# Mutating a nanobody against a DUF732 protein

The target was a DUF732 domain-containing protein from Mycolicibacterium rhodesiae.

Target sequence: MVALVAVTAAGTAHADVDPTSYYDDLRSWGDFQVDASNENYFLSLASIVCNMENAGISGSDIGDYIARRESLTNRQGSRIQLSASIYICTQLHPNLLAPGH

Starting nanobody, numbered sequentially along the chain: QVQLVESGGGSVQAGGSLRLSCAASGSIRYLQSMGWFRQAPGKEREGVAALNLGDGRAYYANSVKGRFTVSLDNAKNTVYLQMNSLKPEDTALYYCAADPGPAGEEIREKYFYYWGQGTQVTVSA

Structure prediction before any mutation:
Amino acid sequence: MVALVAVTAAGTAHADVDPTSYYDDLRSWGDFQVDASNENYFLSLASIVCNMENAGISGSDIGDYIARRESLTNRQGSRIQLSASIYICTQLHPNLLAPGH
Amino acid sequence: QVQLVESGGGSVQAGGSLRLSCAASGSIRYLQSMGWFRQAPGKEREGVAALNLGDGRAYYANSVKGRFTVSLDNAKNTVYLQMNSLKPEDTALYYCAADPGPAGEEIREKYFYYWGQGTQVTVSA
């Protein structure tokens, strides 16, 4: 399987992903207003973060890229990266963050 | 990481055709889009074509619609740009680009994280 075909599996939100803590964490920073009208947007950003993590890109580089891509401040990009990594990416790839890695 | 290597550039007379190739290697299974950009001397780099790897949908700049086609060869991890009915205005350095996020109607540099070195296309009158 070439990686170009596998992108669909890696790029989609899984039905078993619970984004509630991710949205709550984004709200807690005070930089974002997360509601029903934009939840899908923030979840799509989390998907990009997780894909970049799996490609080996550092968290700081991911945050900077999200900021540039979305015309957000560097602080906002960093917060999206961190919240997605903790609350979404761990649900997609729990073995990468399990103790004892 | 991801490496992108373009090939297939060259010189051709107006009305001719060229096919560019972009071979991707490295951590490529997480890519969701690939695209082509070009930069003519003295101009800003502009989006030419993009391919959403998930659904296979292609997007094109208006200046190339009907003449250029982007396609994917999964077996070779290679995206192609078939360029037909070439014009002198198509003369540029052509870059392959790729991203962990999806492609859309706007083909802008900020939507692509990985970049190739470019391959020159020259179209003479």

All structures and binding outcomes here were computed, and none was checked by experiment.

## 1. Gln32Asn/Tyr111Trp

The Gln32Asn/Tyr111Trp mutant was expected to bind far more weakly than the starting nanobody, the first template. In that template, Gln32 of CDR1 lay against target Val7, while Tyr111 of CDR3 rested on target Arg69 and made a backbone hydrogen bond to target Tyr65. The mutant could not be placed reliably on the target, and neither mutation could be blamed alone. Both were dropped.

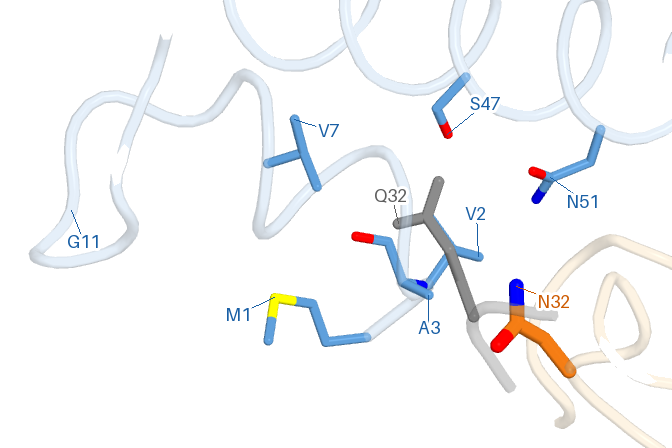
Gln32Asn, with the old side chain in gray, the new one in orange, and target residues including Val7 and Asn51 in blue. Here and below, any dashes link polar atoms that lie close in one sampled model; a bond that most other predictions lack is treated as absent in the text.

## 2. Arg29Ile

After Arg29Ile, the binder was predicted to hold the target more tightly than the template did. Arg29 in CDR1 had only grazed target Ala6 and Val7, and isoleucine similarly grazed target Leu4. The binder shifted, however, and its Phe112 gained a backbone hydrogen bond to target Tyr65. A nonpolar residue plausibly suited the target's hydrophobic N-terminal stretch better than a charged one. This mutant became the template.

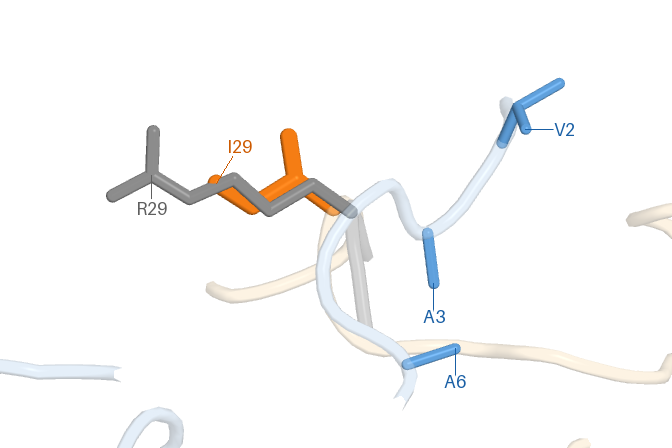
Arg29Ile beside target Val2, Ala3 and Ala6.

## 3. Tyr111His

Modelling suggested that Tyr111His hindered recognition of the target. Like tyrosine, histidine lay against target Arg69 and made the backbone hydrogen bond to target Tyr65. The binder moved, but these unchanged contacts did not explain the loss. The template kept tyrosine.

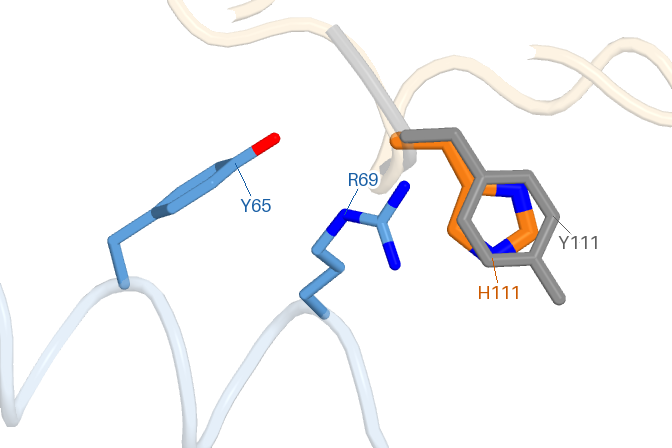
Tyr111His with target Tyr65 and Arg69.

## 4. Tyr114Val

Introducing Tyr114Val was predicted to lower binding sharply. This CDR3 tyrosine had made only glancing contact with target Ala55 and Ile57, yet with valine no dependable binding arrangement emerged. So large an effect suggested that the aromatic ring might help support the binder's own loop. The mutation was discarded.

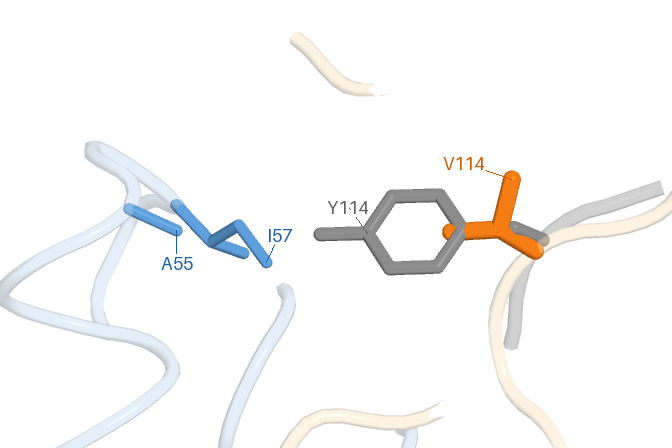
Tyr114Val near target Ala55 and Ile57.

## 5. Pro102Gln

Compared with the template, the Pro102Gln mutant was expected to bind more tightly. Proline at this CDR3 position had brushed target Arg69, and glutamine brushed both that residue and target Met1. Such light contacts hardly explained the gain, although removing the proline ring may have let the loop settle more comfortably. Pro102Gln joined Arg29Ile in the template.

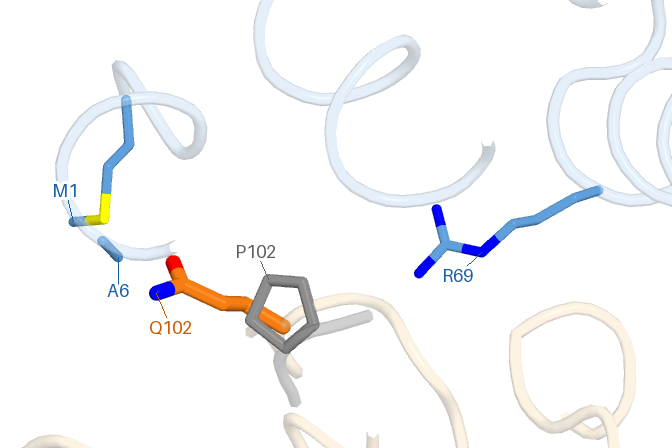
Pro102Gln with target Met1, Ala6 and Arg69.

## 6. Tyr111Lys/Tyr113Gly

After Tyr111Lys/Tyr113Gly, the binder's predicted grip was far looser than the template's. Binder Tyr111 had leaned on target Arg69. Binder Tyr113 had covered target Met52, Ile57 and Tyr65, also making a backbone hydrogen bond to the last. The mutant gave no trustworthy complex. Glycine left no side chain to cover that hydrophobic patch, and lysine brought a positive charge toward an arginine, but their effects could not be separated. Neither was retained.

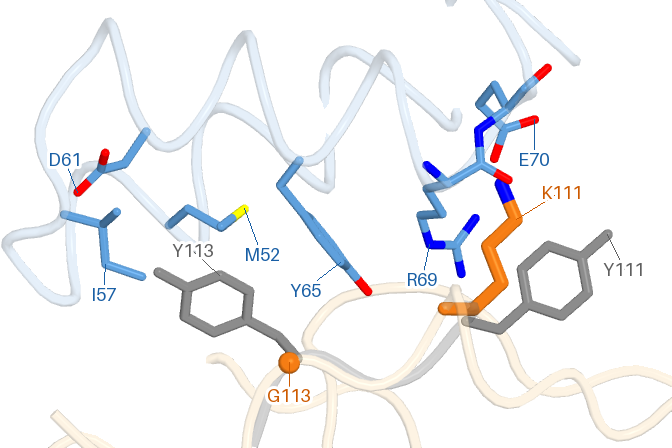
Tyr111Lys/Tyr113Gly laid onto the template's pose, with target Met52, Ile57, Tyr65 and Arg69.

## 7. Tyr114Lys

The model suggested that Tyr114Lys greatly impaired recognition. The light touch of tyrosine on target Ala55 and Ile57 disappeared, lysine found no lasting partner on the target, and the binder changed position. Neither a small branched residue nor a long charged one had substituted for the ring, which was consistent with a structural role. Tyr114 stayed in the template.

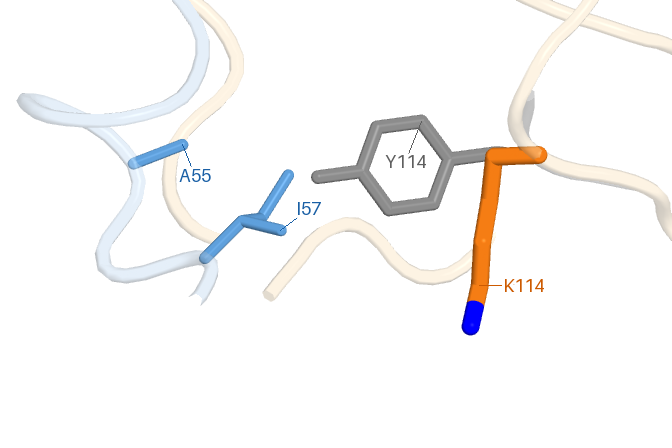
Tyr114Lys near target Ala55 and Ile57.

## 8. Asp99Glu

Introducing Asp99Glu lowered computed binding by a wide margin. Asp99 in CDR3 had formed a hydrogen bond to target Tyr65 and a salt bridge with target Arg69. Glutamate kept only the salt bridge, and binder Phe112 and Tyr113 also lost their backbone hydrogen bonds to target Tyr65.

New contacts elsewhere, including a bond between the backbones of binder Ile29 and target Ala3, did not compensate. The extra methylene group probably upset a closely spaced network around the target tyrosine. The template was unchanged.

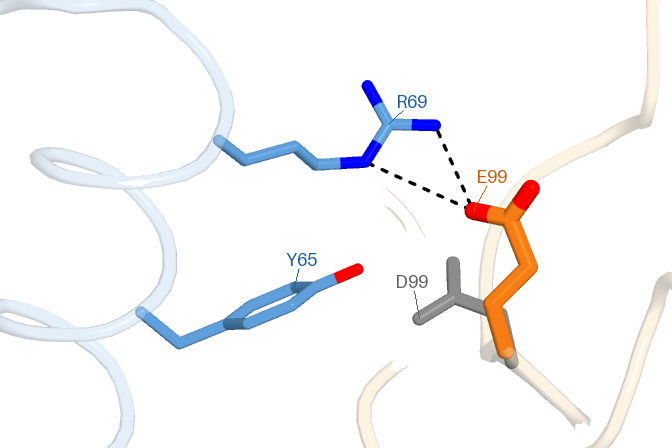
Asp99Glu with target Tyr65 and Arg69.

## 9. Asp99His

The Asp99His mutant was expected to bind much more weakly than the template. Where aspartate had engaged target Tyr65 and Arg69, histidine offered a bulkier ring with no negative charge, and the binder's placement became uncertain. Together with the glutamate result, this suggested that the site needed both the charge and the short reach of aspartate, which was kept.

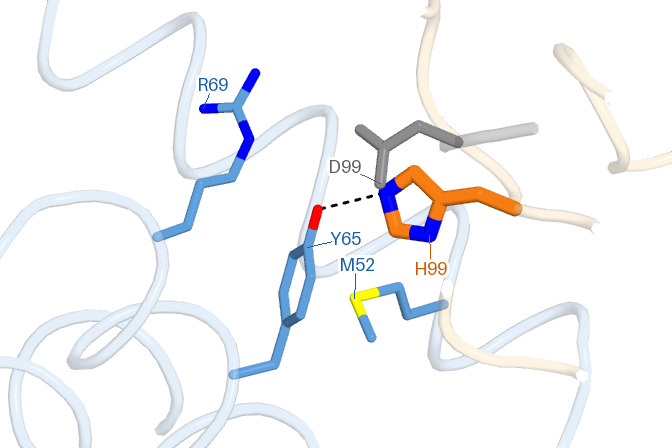
Asp99His with target Met52, Tyr65 and Arg69.

## 10. Tyr111Asp

After Tyr111Asp, the modelled binder held on far more loosely than the template. Aspartate preserved tyrosine's packing against target Arg69, added a salt bridge to it, and made a backbone hydrogen bond to target Tyr65. These apparently favorable contacts did not account for the result. One possibility was that stripping water from the carboxylate cost more than the ion pair returned. The mutation was set aside.

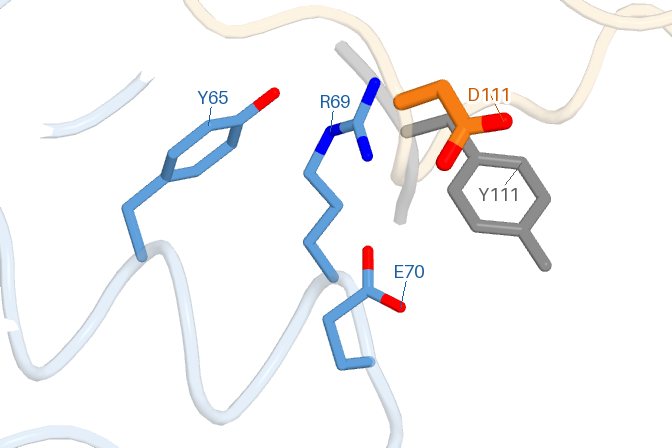
Tyr111Asp with target Tyr65, Arg69 and Glu70.

## 11. Pro100Glu

Modelling indicated that Pro100Glu severely hindered recognition. Pro100 in CDR3 had nestled against target Ile48 and Met52 and made a backbone hydrogen bond to target Asn51. With glutamate, no convincing complex was found. A charged side chain was probably a poor match for this largely nonpolar part of the helix, and the template stayed as it was.

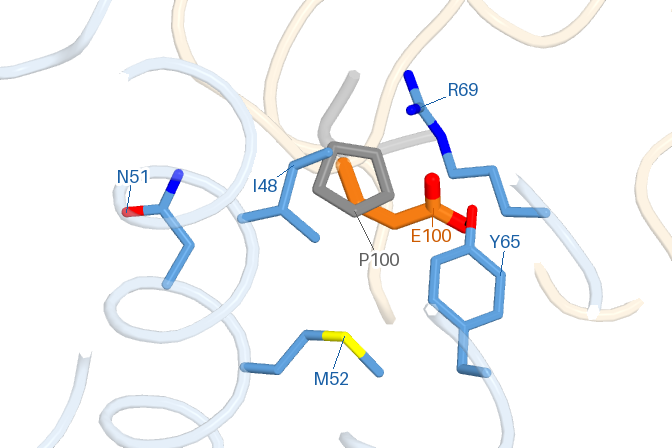
Pro100Glu with target residues including Ile48, Asn51 and Met52.

## 12. Tyr30Arg/Gly101Asn

Introducing Tyr30Arg/Gly101Asn was predicted to reduce binding. Tyr30 in CDR1 had lain across target Asn51, Asn54 and Ala55, whereas arginine reached only the latter two. In CDR3, Gly101 had skimmed target Ile48 and Arg69, while asparagine pressed against Ile48 and hydrogen-bonded to target Asn51.

Although binder Pro100 and Lys110 gained contacts, the losses included the salt bridge from binder Asp99 to target Arg69 and the backbone bond from binder Pro100 to target Asn51. That exchange may have been unfavorable, but it could not be traced to either mutation. The pair was not carried forward.

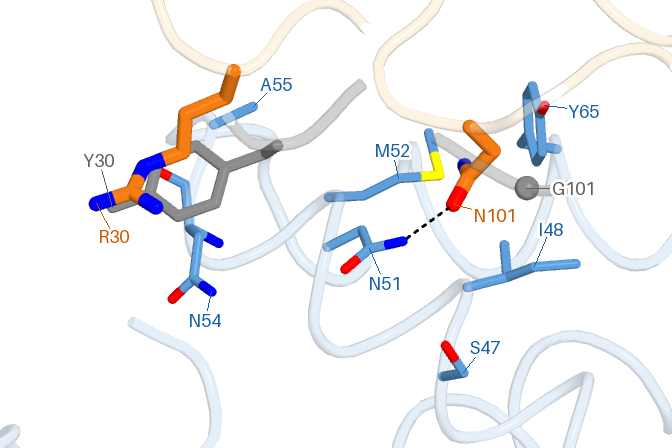
Tyr30Arg/Gly101Asn with target residues including Ile48, Asn51, Asn54 and Ala55.

## 13. Tyr113Phe

Relative to the template, the Tyr113Phe mutant was expected to bind more weakly. Phenylalanine covered target Met52, Ile57 and Tyr65 as tyrosine had, and the backbone hydrogen bond to Tyr65 survived. The missing hydroxyl therefore seemed to matter, though the contacts did not show why. Tyrosine was retained.

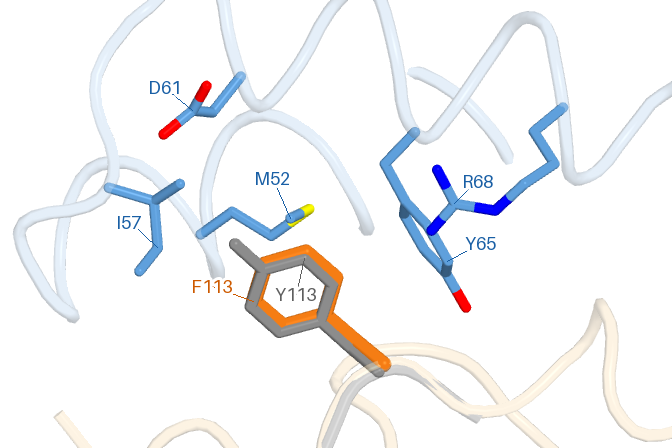
Tyr113Phe with target Met52, Ile57, Asp61, Tyr65 and Arg68.

## 14. Tyr111Arg

After Tyr111Arg, the binder was predicted to hold on about as tightly as the template. Arginine still lay against target Arg69, now bringing like charges together, but also formed a salt bridge with target Glu70 and a backbone hydrogen bond to target Tyr65. As the binder shifted, its Gln32 met target Val5 and its Asn77 met target Met1. Gains and repulsion may have roughly cancelled, and the template was not replaced.

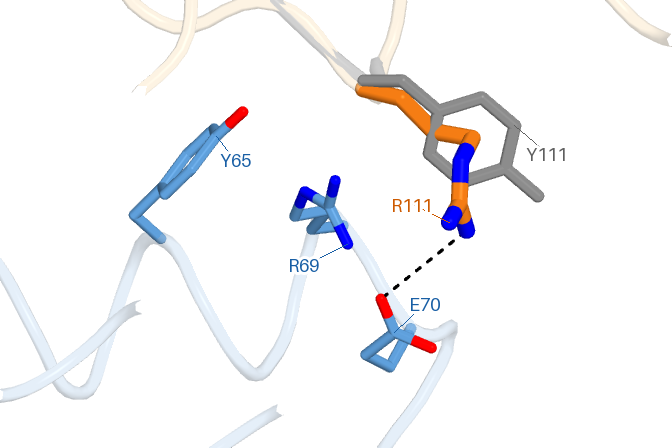
Tyr111Arg with target Tyr65, Arg69 and Glu70.

## 15. Tyr30Trp/Pro100Phe

The model suggested that Tyr30Trp/Pro100Phe enhanced recognition. Tryptophan kept tyrosine's contacts with target Asn51, Asn54 and Ala55 and extended to target Val5. Phenylalanine gave up proline's contact with target Ile48 but spread over target Asn51, Met52, Ala55 and Ile57, preserving the backbone hydrogen bond to Asn51.

The binder resettled, bringing its framework residues Leu72, Asn74 and Asn77 against target Met1, while its Ser27 left target Ala55. The larger rings plausibly buried more surface, although neither mutation was tested alone. Both entered the template.

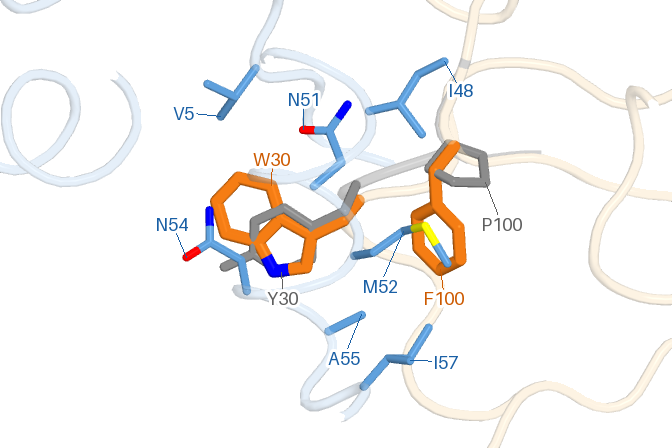
Tyr30Trp/Pro100Phe with target residues including Val5, Asn51, Met52, Ala55 and Ile57.

## 16. Tyr111His

Introducing Tyr111His into this template left predicted binding about the same. Histidine again reproduced tyrosine's packing on target Arg69 and its backbone hydrogen bond to target Tyr65. The same mutation had been unfavorable in mutant 3, so its effect apparently depended on the rest of the binder. With no clear gain, tyrosine remained.

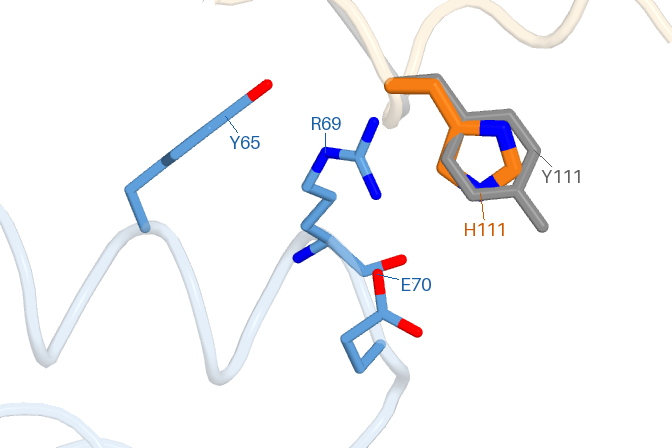
Tyr111His with target Tyr65, Arg69 and Glu70.

## What the predictions favored

The best design carried Arg29Ile/Tyr30Trp/Pro100Phe/Pro102Gln. It had a confidently modelled interface and was predicted to bind far better than the starting nanobody.

Final sequence: QVQLVESGGGSVQAGGSLRLSCAASGSIIWLQSMGWFRQAPGKEREGVAALNLGDGRAYYANSVKGRFTVSLDNAKNTVYLQMNSLKPEDTALYYCAADFGQAGEEIREKYFYYWGQGTQVTVSA

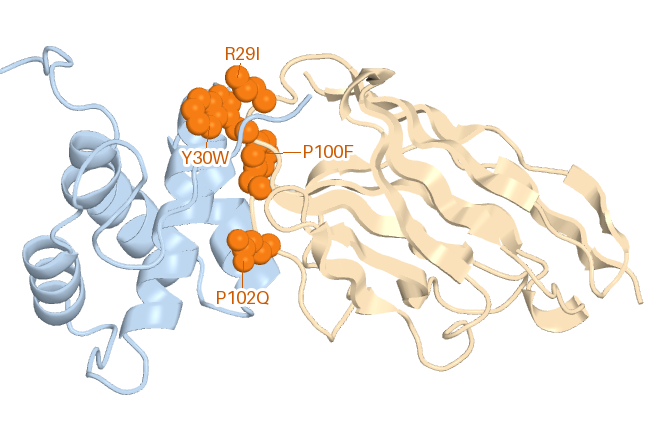
The whole final complex, with the target in pale blue, the binder in pale orange and the side chains that differ from the start as orange spheres.

The predictions favored a CDR3 anchored on target Tyr65 and Arg69. Binder Asp99 engaged both, while binder residues 111 to 113 made backbone hydrogen bonds to that tyrosine. Among the residues tried, tyrosine did best at binder position 113, over target Met52, Ile57 and Tyr65, and at position 114, despite its slight contact. Position 111 was more permissive, accepting arginine or, in one template, histidine, though neither surpassed tyrosine.

Around that anchor, the predictions favored large aromatic residues, introduced together at binder positions 30 and 100, over the target helix from Asn51 to Ala55. They also preferred isoleucine to arginine at binder position 29, whose backbone ultimately paired with that of target Ala3, and glutamine to proline at position 102.

The changes to avoid, by these predictions, were lengthening or neutralizing binder Asp99, placing an acidic residue at position 100 or 111, and removing the ring of Tyr114 or even the hydroxyl of Tyr113. Added contacts, including a new salt bridge, did not reliably improve modelled binding, and every improvement came from uncharged replacements that left the anchoring residues in place.